# Designing a minibinder against a zincin-like metallopeptidase domain

The target is a zincin-like metallopeptidase domain-containing protein from Sphingomonadaceae, possibly a single domain of it.

Target sequence: MFSLRPCRPTLPEQIDGIEAKYPAPAPILTATNPHERDAELDTLFARVPVAVRHHGSQPYYQPSGDHVVMPEFADFHTGDDYYSTLAHELCHATGHVDRLARPTLLSTKREDYAREELVAELGAAFVSGAIGIKLHDREDHAAYLASWLQALRNDKRCIFTAATQAQAAADWLLSRMSNAAMSVAA

Starting binder: SERERRRRLFRRMKRVALYFFRLARAASGDGSEEDSRLRREARDIFRDIFREPGFEDLFSFDDLYRRV

A model of the two together, with the target as the first chain:
Amino acid sequence: MFSLRPCRPTLPEQIDGIEAKYPAPAPILTATNPHERDAELDTLFARVPVAVRHHGSQPYYQPSGDHVVMPEFADFHTGDDYYSTLAHELCHATGHVDRLARPTLLSTKREDYAREELVAELGAAFVSGAIGIKLHDREDHAAYLASWLQALRNDKRCIFTAATQAQAAADWLLSRMSNAAMSVAA
Amino acid sequence: SERERRRRLFRRMKRVALYFFRLARAASGDGSEEDSRLRREARDIFRDIFREPGFEDLFSFDDLYRRV
């Protein structure tokens, strides 16, 4: 099983690997079932103080620019795929130094990259459950399963750390969604 | 309180386990022997995780796993 790789164009050949983009596992981008936006979810996500821009075909969070990039809503297979993907990228954004300051967000270690992805996936699942986004069983997320299970065999304590960090990410997002007057974490 | 903190941790870990079990089920959609191995591996890892003191009285792991 090969992993999905984020797009990192380098022209000219400059070193931009330490400013990694955190793509979601490849979303299903093919409109086969037209969906309308969910006004309540749009309102909740709009309260999150993280810039979200729409272009391209690859969702990601860019730490250096502190913004999320999403494909257009209409490009997603379902509305729930759009919102769960957005939650995933926003979970990465919670790791920014001005927010939760997760060390894994900027680490160049391979295991930290995998841990950061696990935190975002779990955080998105927690947010989705709290605000009513249905998570589909997505084959594209399955590409990471073997590597995550290997990490857990090597150090089971890391799942407790990842789960704690994921809950903190979800709580940060949910607190913004439920109270627009609180734009900064206390 | 410590009891409330432990109950929150348990609920969180249950959600994590269900996420992995669903993912393992999705990965086994083609029915290969390798995918079945990954599903069993996830079960065994999380069964071991839930043997930690303080969790074993709160639920039935076999019931949780069977729901996936």
């Amino acid at each position: 099983m090969f992993s999905l790789r984020p797009c990192r164009p380098t022209l000219p050949e400059q070193i931009d690997g330490i400013e990694a983009k955190y793509p979601a596992p490849a979303p299903i981008l093919t409109a086969t079932n037209p969906h309308e936006r969910d006004a309540e979810l749009d309102t909740l996500f709009a309260r999150v103080p993280v810039a979200v821009r729409h272009h391209g075909s690859q969702p990601y969070y860019q730490p250096s620019g502190d913004h999320v990039v999403m494909p257009e809503f209409a490009d997603f297979h379902t509305g729930d795929d759009y919102y769960s993907t957005l939650a995933h990228e926003l979970c990465h954004a919670t790791g920014h130094v001005d927010r939760l300051a997760r060390p894994t967000l900027l680490s160049t270690k391979r295991e930290d990259y995998a841990r950061e992805e696990l935190v975002a996936e779990l955080g998105a699942a927690f947010v989705s459950g709290a605000i009513g986004i249905k998570l589909h069983d997505r084959e594209d997320h399955a590409a990471y399963l073997a590597s995550w299970l290997q990490a857990l065999r090597n150090d089971k304590r890391c799942i407790f750390t990842a789960a704690t960090q994921a809950q903190a990410a979800a709580d940060w997002l949910l607190s913004r969604m439920s109270n627009a007057a609180m734009s900064v974490a206390a | 309180s410590e009891r409330e903190r432990r109950r929150r941790l348990f609920r969180r870990m249950k959600r994590v386990a269900l996420y992995f079990f669903r993912l393992a089920r999705a990965a086994s959609g083609d029915g290969s022997e390798e995918d079945s191995r990954l599903r069993r591996e996830a079960r065994d890892i999380f069964r071991d995780i839930f043997r930690e003191p303080g969790f074993e009285d709160l639920f039935s792991f076999d019931d949780l796993y069977r729901r996936v």

All structures and binding changes here are computed predictions, not measurements.

1. We start with two mutations in the binder's second helix: isoleucine 45 to leucine and proline 53 to alanine. Ile45 lies against the target's Leu149, Leu152 and Arg153, while Pro53 has no lasting contact. Here is the prediction: binding is up. Leu45 trades Arg153 for Lys156, Ala53 meets the target's Phe160, and the binder's Glu52 forms a salt bridge with Lys156. Removing the proline may let the helix end settle against the target, though the two effects cannot be separated. Both mutations carry forward.

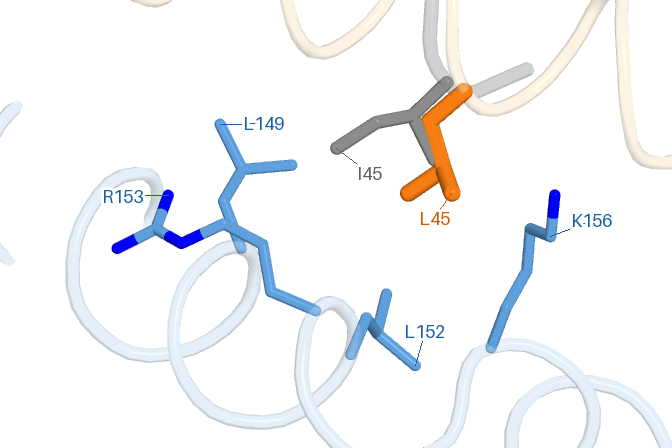
Isoleucine 45 to leucine beside the target's Leu149, Leu152, Arg153 and Lys156, with the old side chain gray, the new one orange and target residues blue. Here and below, any dashes link polar atoms that lie close in one sampled model; the text counts only contacts that most of the models share.

2. Next come phenylalanine 20 to tyrosine, leucine 38 to methionine and glutamate 52 to alanine. Phe20, on the first helix, sits among the target's Leu118, Leu145, Trp148 and Leu152. On the second, Leu38 touches Leu145 and Ala146, and Glu52 pairs with Lys156. By the model's reckoning, this variant binds far more weakly than the best design so far. It cannot be placed reliably, so there are no contacts to read. A hydroxyl in a greasy pocket and a lost salt bridge are both plausible costs.

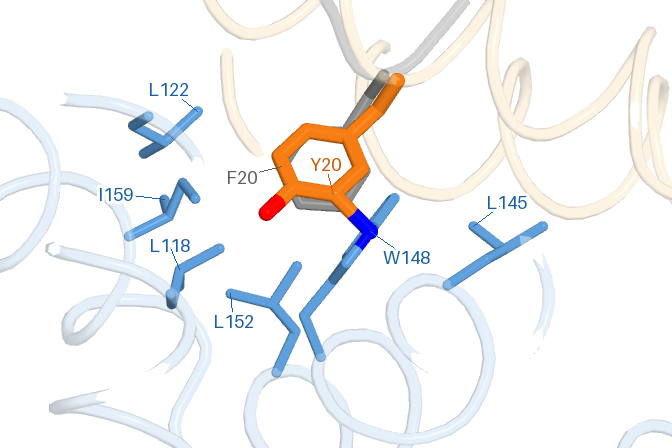
Phenylalanine 20 to tyrosine among the target's Leu118, Leu145, Trp148 and Leu152.

3. This variant changes phenylalanine 20 to tryptophan, in the same hydrophobic pocket, and glutamate 52 to aspartate, shortening the partner of the target's Lys156. Predicted binding after these mutations is reduced. Trp20 keeps the old contacts and adds the target's Leu149, and Asp52 keeps the salt bridge. The contacts do not explain the loss, though the larger ring may fit awkwardly.

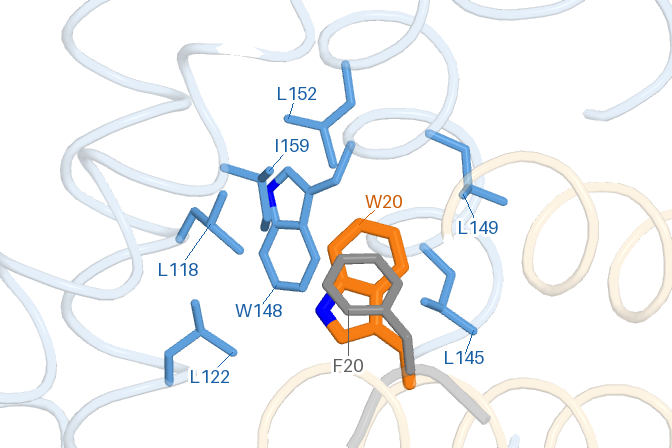
Phenylalanine 20 to tryptophan among the target's Leu118, Leu145, Trp148, Leu149 and Leu152.

4. Phenylalanine 20 to tyrosine returns, now with alanine 27 to leucine. Phe20 occupies its pocket, and Ala27, further along the first helix, touches the target's His141 and Ala142. The pair is likely a setback for modelled binding. Leu27 adds the target's Leu145, but Tyr20 loses Leu118 and Trp148 while picking up Leu122. The ring may be shifting to accommodate its hydroxyl, although Leu27 could share the blame.

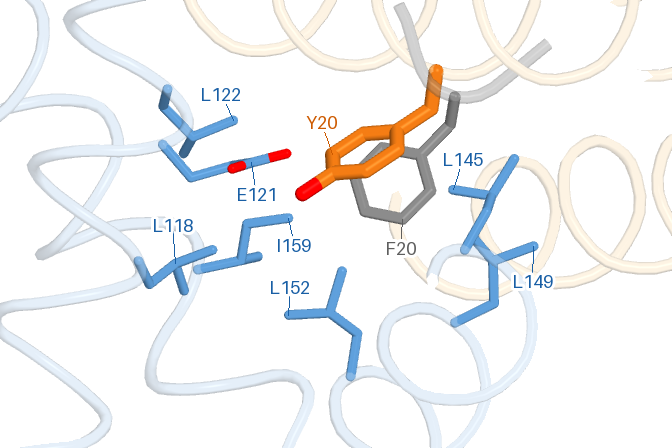
Phenylalanine 20 to tyrosine near the target's Leu118, Leu122, Leu145 and Leu152.

5. Three mutations fall on the first helix: arginine 12 to glutamine, tyrosine 19 to lysine and alanine 26 to leucine. Arg12 rests on the target's Ala163, Thr164 and Gln167. Tyr19 hydrogen-bonds to Glu121 and covers Leu122, Ala125 and Trp148, while Ala26 touches His141. The computed call is that binding is down. Gln12 hydrogen-bonds to Gln167, Lys19 forms salt bridges with Glu121 and Asp137, and Leu26 meets the target's loop from Asp137 to Glu139. These gains probably fail to repay the lost nonpolar packing, including the binder's Leu23 against Leu145.

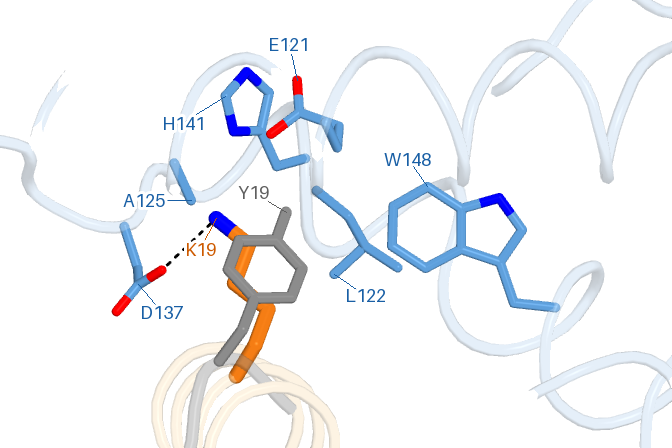
Tyrosine 19 to lysine near the target's Glu121, Leu122, Asp137 and Trp148.

6. Now we take leucine 23 to aspartate, leucine 38 to phenylalanine and glutamate 52 to methionine. Leu23, on the first helix, contacts the target's His141, Leu145 and Trp148; Leu38 touches Leu145 and Ala146; Glu52 pairs with Lys156. The model rates this variant a much weaker binder than the best design so far. No dependable complex emerges. A short acidic side chain against Leu145 and Trp148 could be costly, but so could either other mutation.

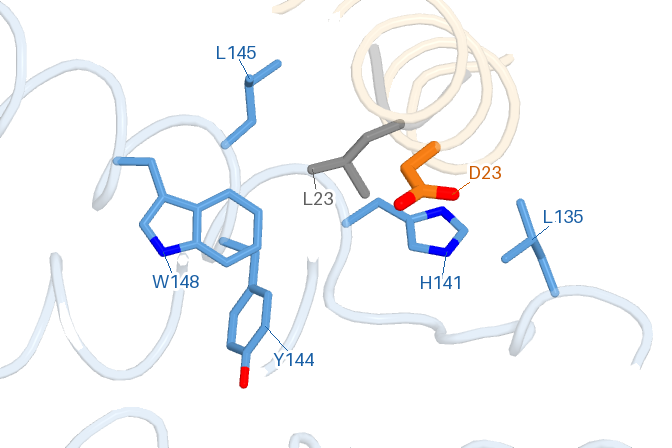
Leucine 23 to aspartate near the target's His141, Leu145 and Trp148, with the variant superimposed on the earlier design's pose.

7. The mutations are alanine 26 to glutamine and, on the second helix, phenylalanine 46 to leucine. Ala26 touches the target's His141, and Phe46 has no persistent target contact in this design. Binding, as predicted, is reduced. Yet Gln26 hydrogen-bonds to the target's Asp137 and makes a backbone hydrogen bond with His141, while Leu46 grazes Ile159. The contacts give no clear reason; perhaps Phe46 helps brace the binder's own helices.

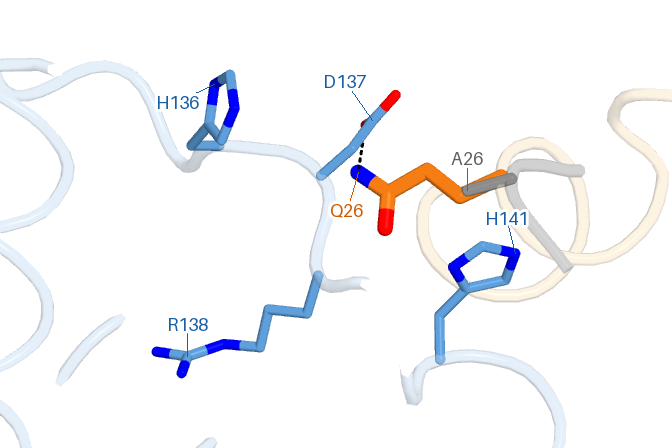
Alanine 26 to glutamine beside the target's Asp137 and His141.

8. This variant combines phenylalanine 20 to isoleucine, glutamate 41 to phenylalanine and alanine 53 to methionine. Phe20 fills its pocket; on the second helix, Glu41 pairs with the target's Arg153 and Ala53 touches Phe160. The model expects a large setback. Ile20 retains only the target's Leu145, Phe41 lies on Leu149 and Arg153 without the salt bridge, and Met53 keeps Phe160. An underfilled pocket seems the likeliest cause, since isoleucine lacks the ring's reach.

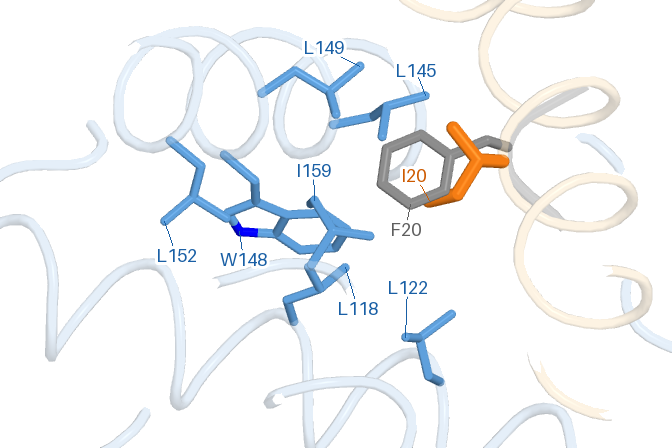
Isoleucine in place of phenylalanine 20 among the target's Leu118, Leu145, Trp148 and Leu152.

9. On the first helix we change methionine 13 to leucine, tyrosine 19 to arginine and alanine 26 to arginine. Met13 contacts the target's Ile159 and Phe160, Tyr19 spans Glu121, Leu122, Ala125 and Trp148, and Ala26 touches His141. Here is the model's call: binding is down. Leu13 only brushes Ala163, Arg19 turns to Leu135, and Arg26 lies against Asp137. Positions 13 and 19 both give up hydrophobic packing, which probably accounts for the drop.

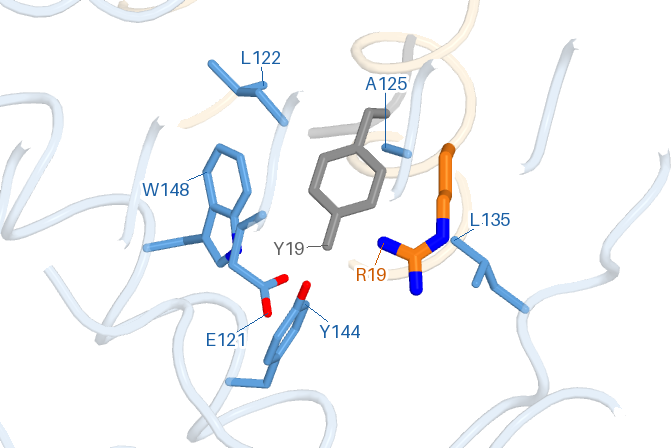
Tyrosine 19 to arginine near the target's Glu121, Leu122, Leu135 and Trp148.

10. Next are leucine 9 to aspartate and alanine 26 to serine, toward opposite ends of the first helix. Leu9 touches the target's Phe160, and Ala26 its His141. By the model's reckoning, this variant binds about as well as the best design so far, which we keep. Neither new side chain holds a contact with the target, suggesting that these peripheral positions contribute little.

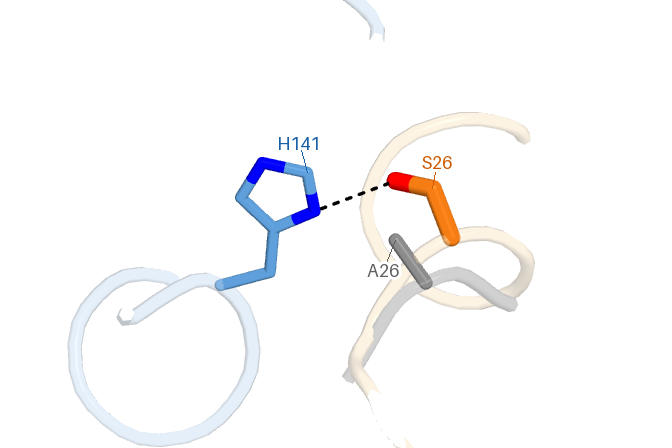
Alanine 26 to serine beside the target's His141.

11. Here we make alanine 27 to leucine, leucine 38 to isoleucine and isoleucine 49 to phenylalanine. Ala27 touches the target's His141 and Ala142, Leu38 its Leu145 and Ala146, and Ile49, on the second helix, its Lys156, Ile159 and Phe160. Computed binding after these mutations is reduced. Leu27 loses His141, Ile38 loses Ala146, Phe49 loses Lys156, and the binder's Ala53 leaves Phe160. All the new side chains are hydrophobic, so shape is the likely problem.

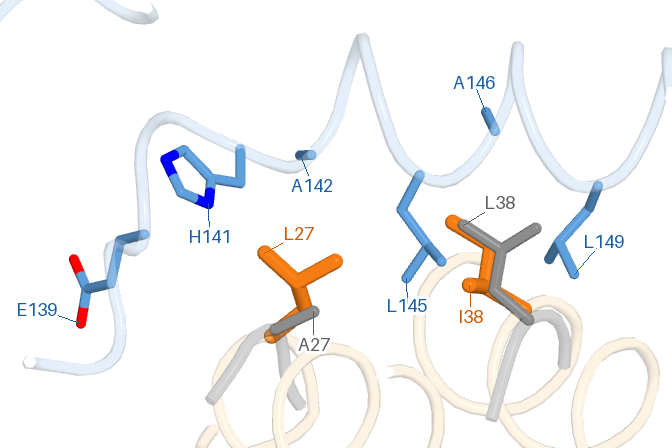
Leucine 38 to isoleucine and alanine 27 to leucine near the target's His141, Ala142, Leu145 and Ala146.

12. This variant has leucine 23 to arginine, alanine 27 to glutamate and leucine 45 back to isoleucine. Leu23 contacts the target's His141, Leu145 and Trp148, Ala27 its His141 and Ala142, and Leu45 its Leu149, Leu152 and Lys156. The set is a predicted improvement. Arg23 forms a salt bridge with the target's Glu121 while still touching Leu145, and Glu27 skims Ala142. Ile45 regains Arg153, and the binder's Phe20, Phe46 and Asp48 pick up Leu149, Leu152 and Lys156, respectively. Arginine plausibly suits this spot by pairing a nonpolar stem with a charged tip, though the second helix may contribute too. All three mutations carry forward.

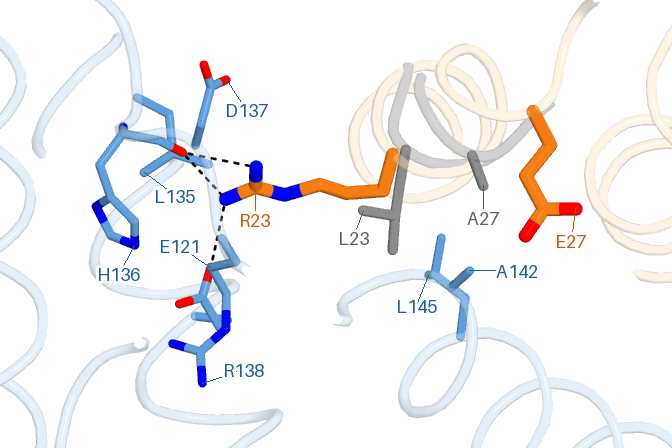
Leucine 23 to arginine and alanine 27 to glutamate near the target's Glu121, Ala142 and Leu145.

13. We now change isoleucine 45 to leucine and isoleucine 49 to leucine. Ile45 lies on the target's Leu149, Leu152 and Arg153, and Ile49 on its Lys156, Ile159 and Phe160. The prediction is that binding is down. Leu49 keeps its partners, but Leu45 loses Leu149 and Arg153 while gaining Lys156, and the binder's Glu41, Phe46 and Asp48 all lose packing. Isoleucine may seat this helix better, which would mean the first variant's gain owed more to Ala53 than to Leu45.

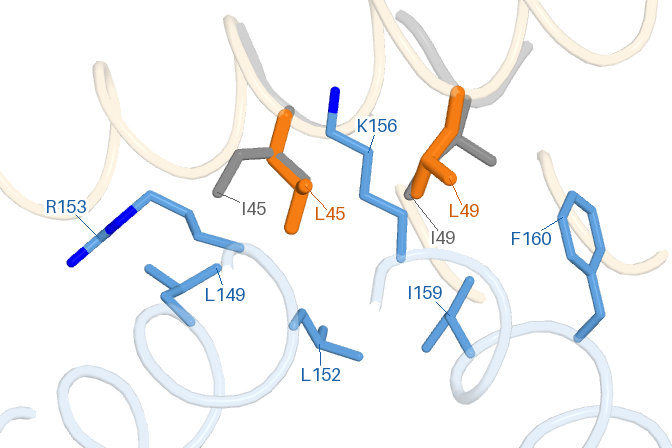
Isoleucine 49 to leucine and isoleucine 45 to leucine along the target's Leu149, Leu152, Lys156, Ile159 and Phe160.

14. The next pair is methionine 13 to phenylalanine and isoleucine 45 to serine. Met13 touches the target's Ile159 and Phe160, and Ile45 its Leu149, Leu152 and Arg153. In the model, this variant is a far weaker binder than the best design so far. Phe13 keeps only Phe160, Ser45 scarcely reaches the two leucines, and the binder's Phe20 loses Leu152. A small polar residue probably leaves a gap over this hydrophobic surface, and Phe13 may add to the loss.

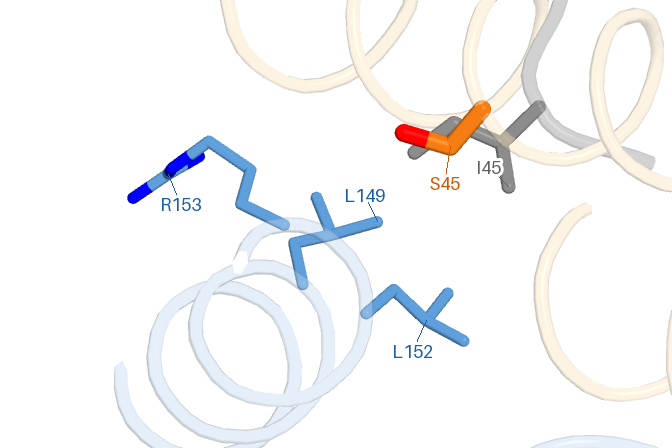
Isoleucine 45 to serine facing the target's Leu149, Leu152 and Arg153.

15. This variant pairs tyrosine 19 to phenylalanine with glutamate 41 to lysine. Tyr19 currently hydrogen-bonds to the target's Glu121 and touches Leu122 and Leu135, while Glu41 rests on Leu149 and pairs with Arg153. Predicted binding is essentially unchanged, and neither mutation is kept. Phe19 lies against Glu121, Leu122 and Trp148, and Lys41 puts a positive charge close to Arg153. Either both changes matter little, or better ring packing offsets the repulsion.

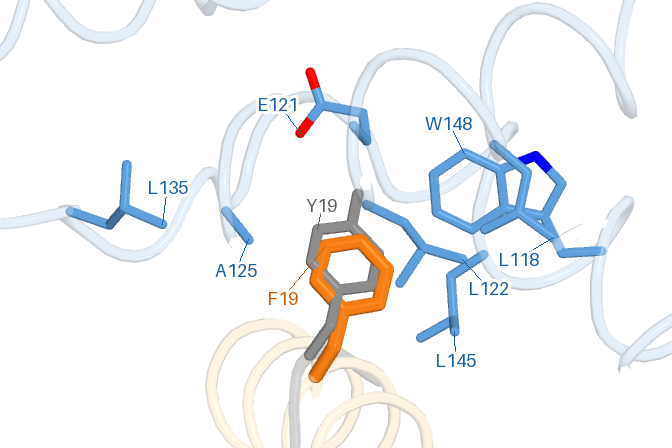
Tyrosine 19 to phenylalanine near the target's Glu121, Leu122, Leu135 and Trp148.

16. Here the mutations are tyrosine 19 to histidine, arginine 23 to aspartate and alanine 42 to tyrosine. Tyr19 and Arg23 both engage the target's Glu121, and Ala42, on the second helix, sits against Leu149. The model expects a severe setback. The binder shifts: His19 and Asp23 only graze the target around Leu135, Tyr42 meets Ala142, and the binder's Phe20 loses Leu149 and Leu152. Reversing the charge that faces Glu121 and crowding the alanine's site could each displace it.

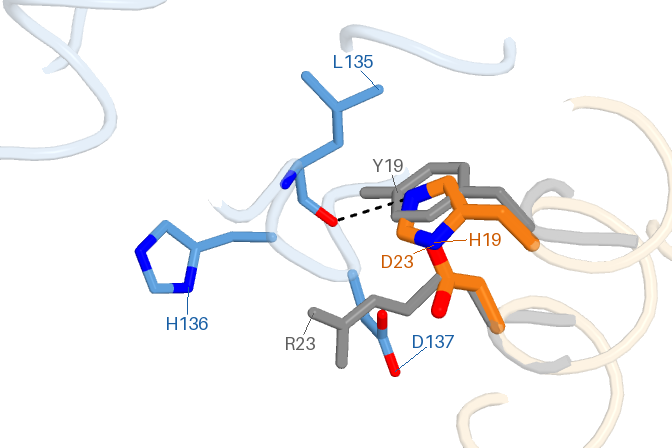
Arginine 23 to aspartate and tyrosine 19 to histidine near the target's Leu135, His136 and Asp137, with the old binder superimposed on the new pose.

17. Here we combine arginine 12 to leucine with tyrosine 19 to phenylalanine. Arg12 touches the target's Ala163 and Gln167, and Tyr19 its Glu121, Leu122 and Leu135. The computed call is that binding is up. Leu12 keeps those partners and adds the target's Phe126, while Phe19 covers Glu121, Leu122, Ala125 and Trp148. The binder's Val16 gains Ala163, and Glu27 hydrogen-bonds to the backbone of Ala142. A broader hydrophobic face probably helps, with Arg23 still there to satisfy Glu121. Both mutations are kept, and neither can be credited alone.

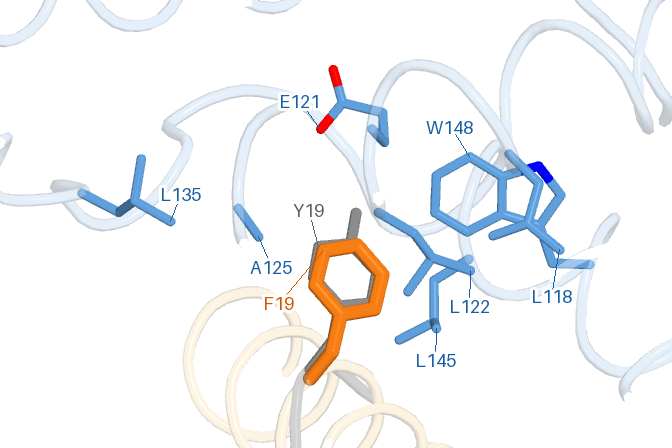
Tyrosine 19 to phenylalanine near the target's Glu121, Leu122, Ala125 and Trp148.

Variant 17 is the best overall, with a confidently modelled interface and far better predicted binding than the start. It differs from the starting binder at Leu12, Phe19, Arg23, Glu27 and Ala53.

Final binder: SERERRRRLFRLMKRVALFFFRRARAESGDGSEEDSRLRREARDIFRDIFREAGFEDLFSFDDLYRRV

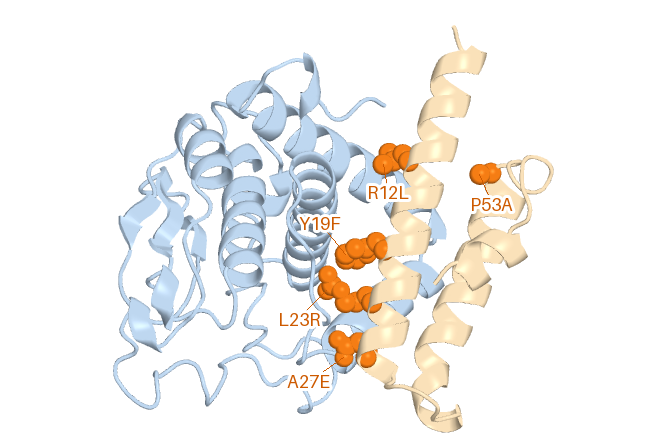
The final complex, with the target pale blue, the binder pale orange and side chains that differ from the start as orange spheres.

For this target, the predictions favor two helices presenting a closely fitted hydrophobic face. At its center, the binder's Phe20 sits among the target's Leu118, Leu145, Trp148, Leu149, Leu152 and Ile159. Along the first helix, they favor leucine at 12 against the target's Phe126 and Ala163, methionine at 13 against Ile159 and Phe160, and a phenyl ring at 19 over Leu122 and Trp148. Along the second, they favor leucine at 38, isoleucines at 45 and 49, and alanines at 42 and 53.

Around that face, the favored design pairs charges: the binder's Arg23 with the target's Glu121, Glu41 with Arg153, and Glu52 with Lys156, although the Glu41 pair may be dispensable. Binder positions 9 and 26 appear to tolerate small polar residues.

The predictions argue against replacing Phe20, putting a positive charge at 19, aspartate at 23 or serine at 45, and adding bulk at 26 or 42. These mutations all came with others, so each warning is an inference. Throughout, extra polar contacts do not appear to make up for lost hydrophobic fit.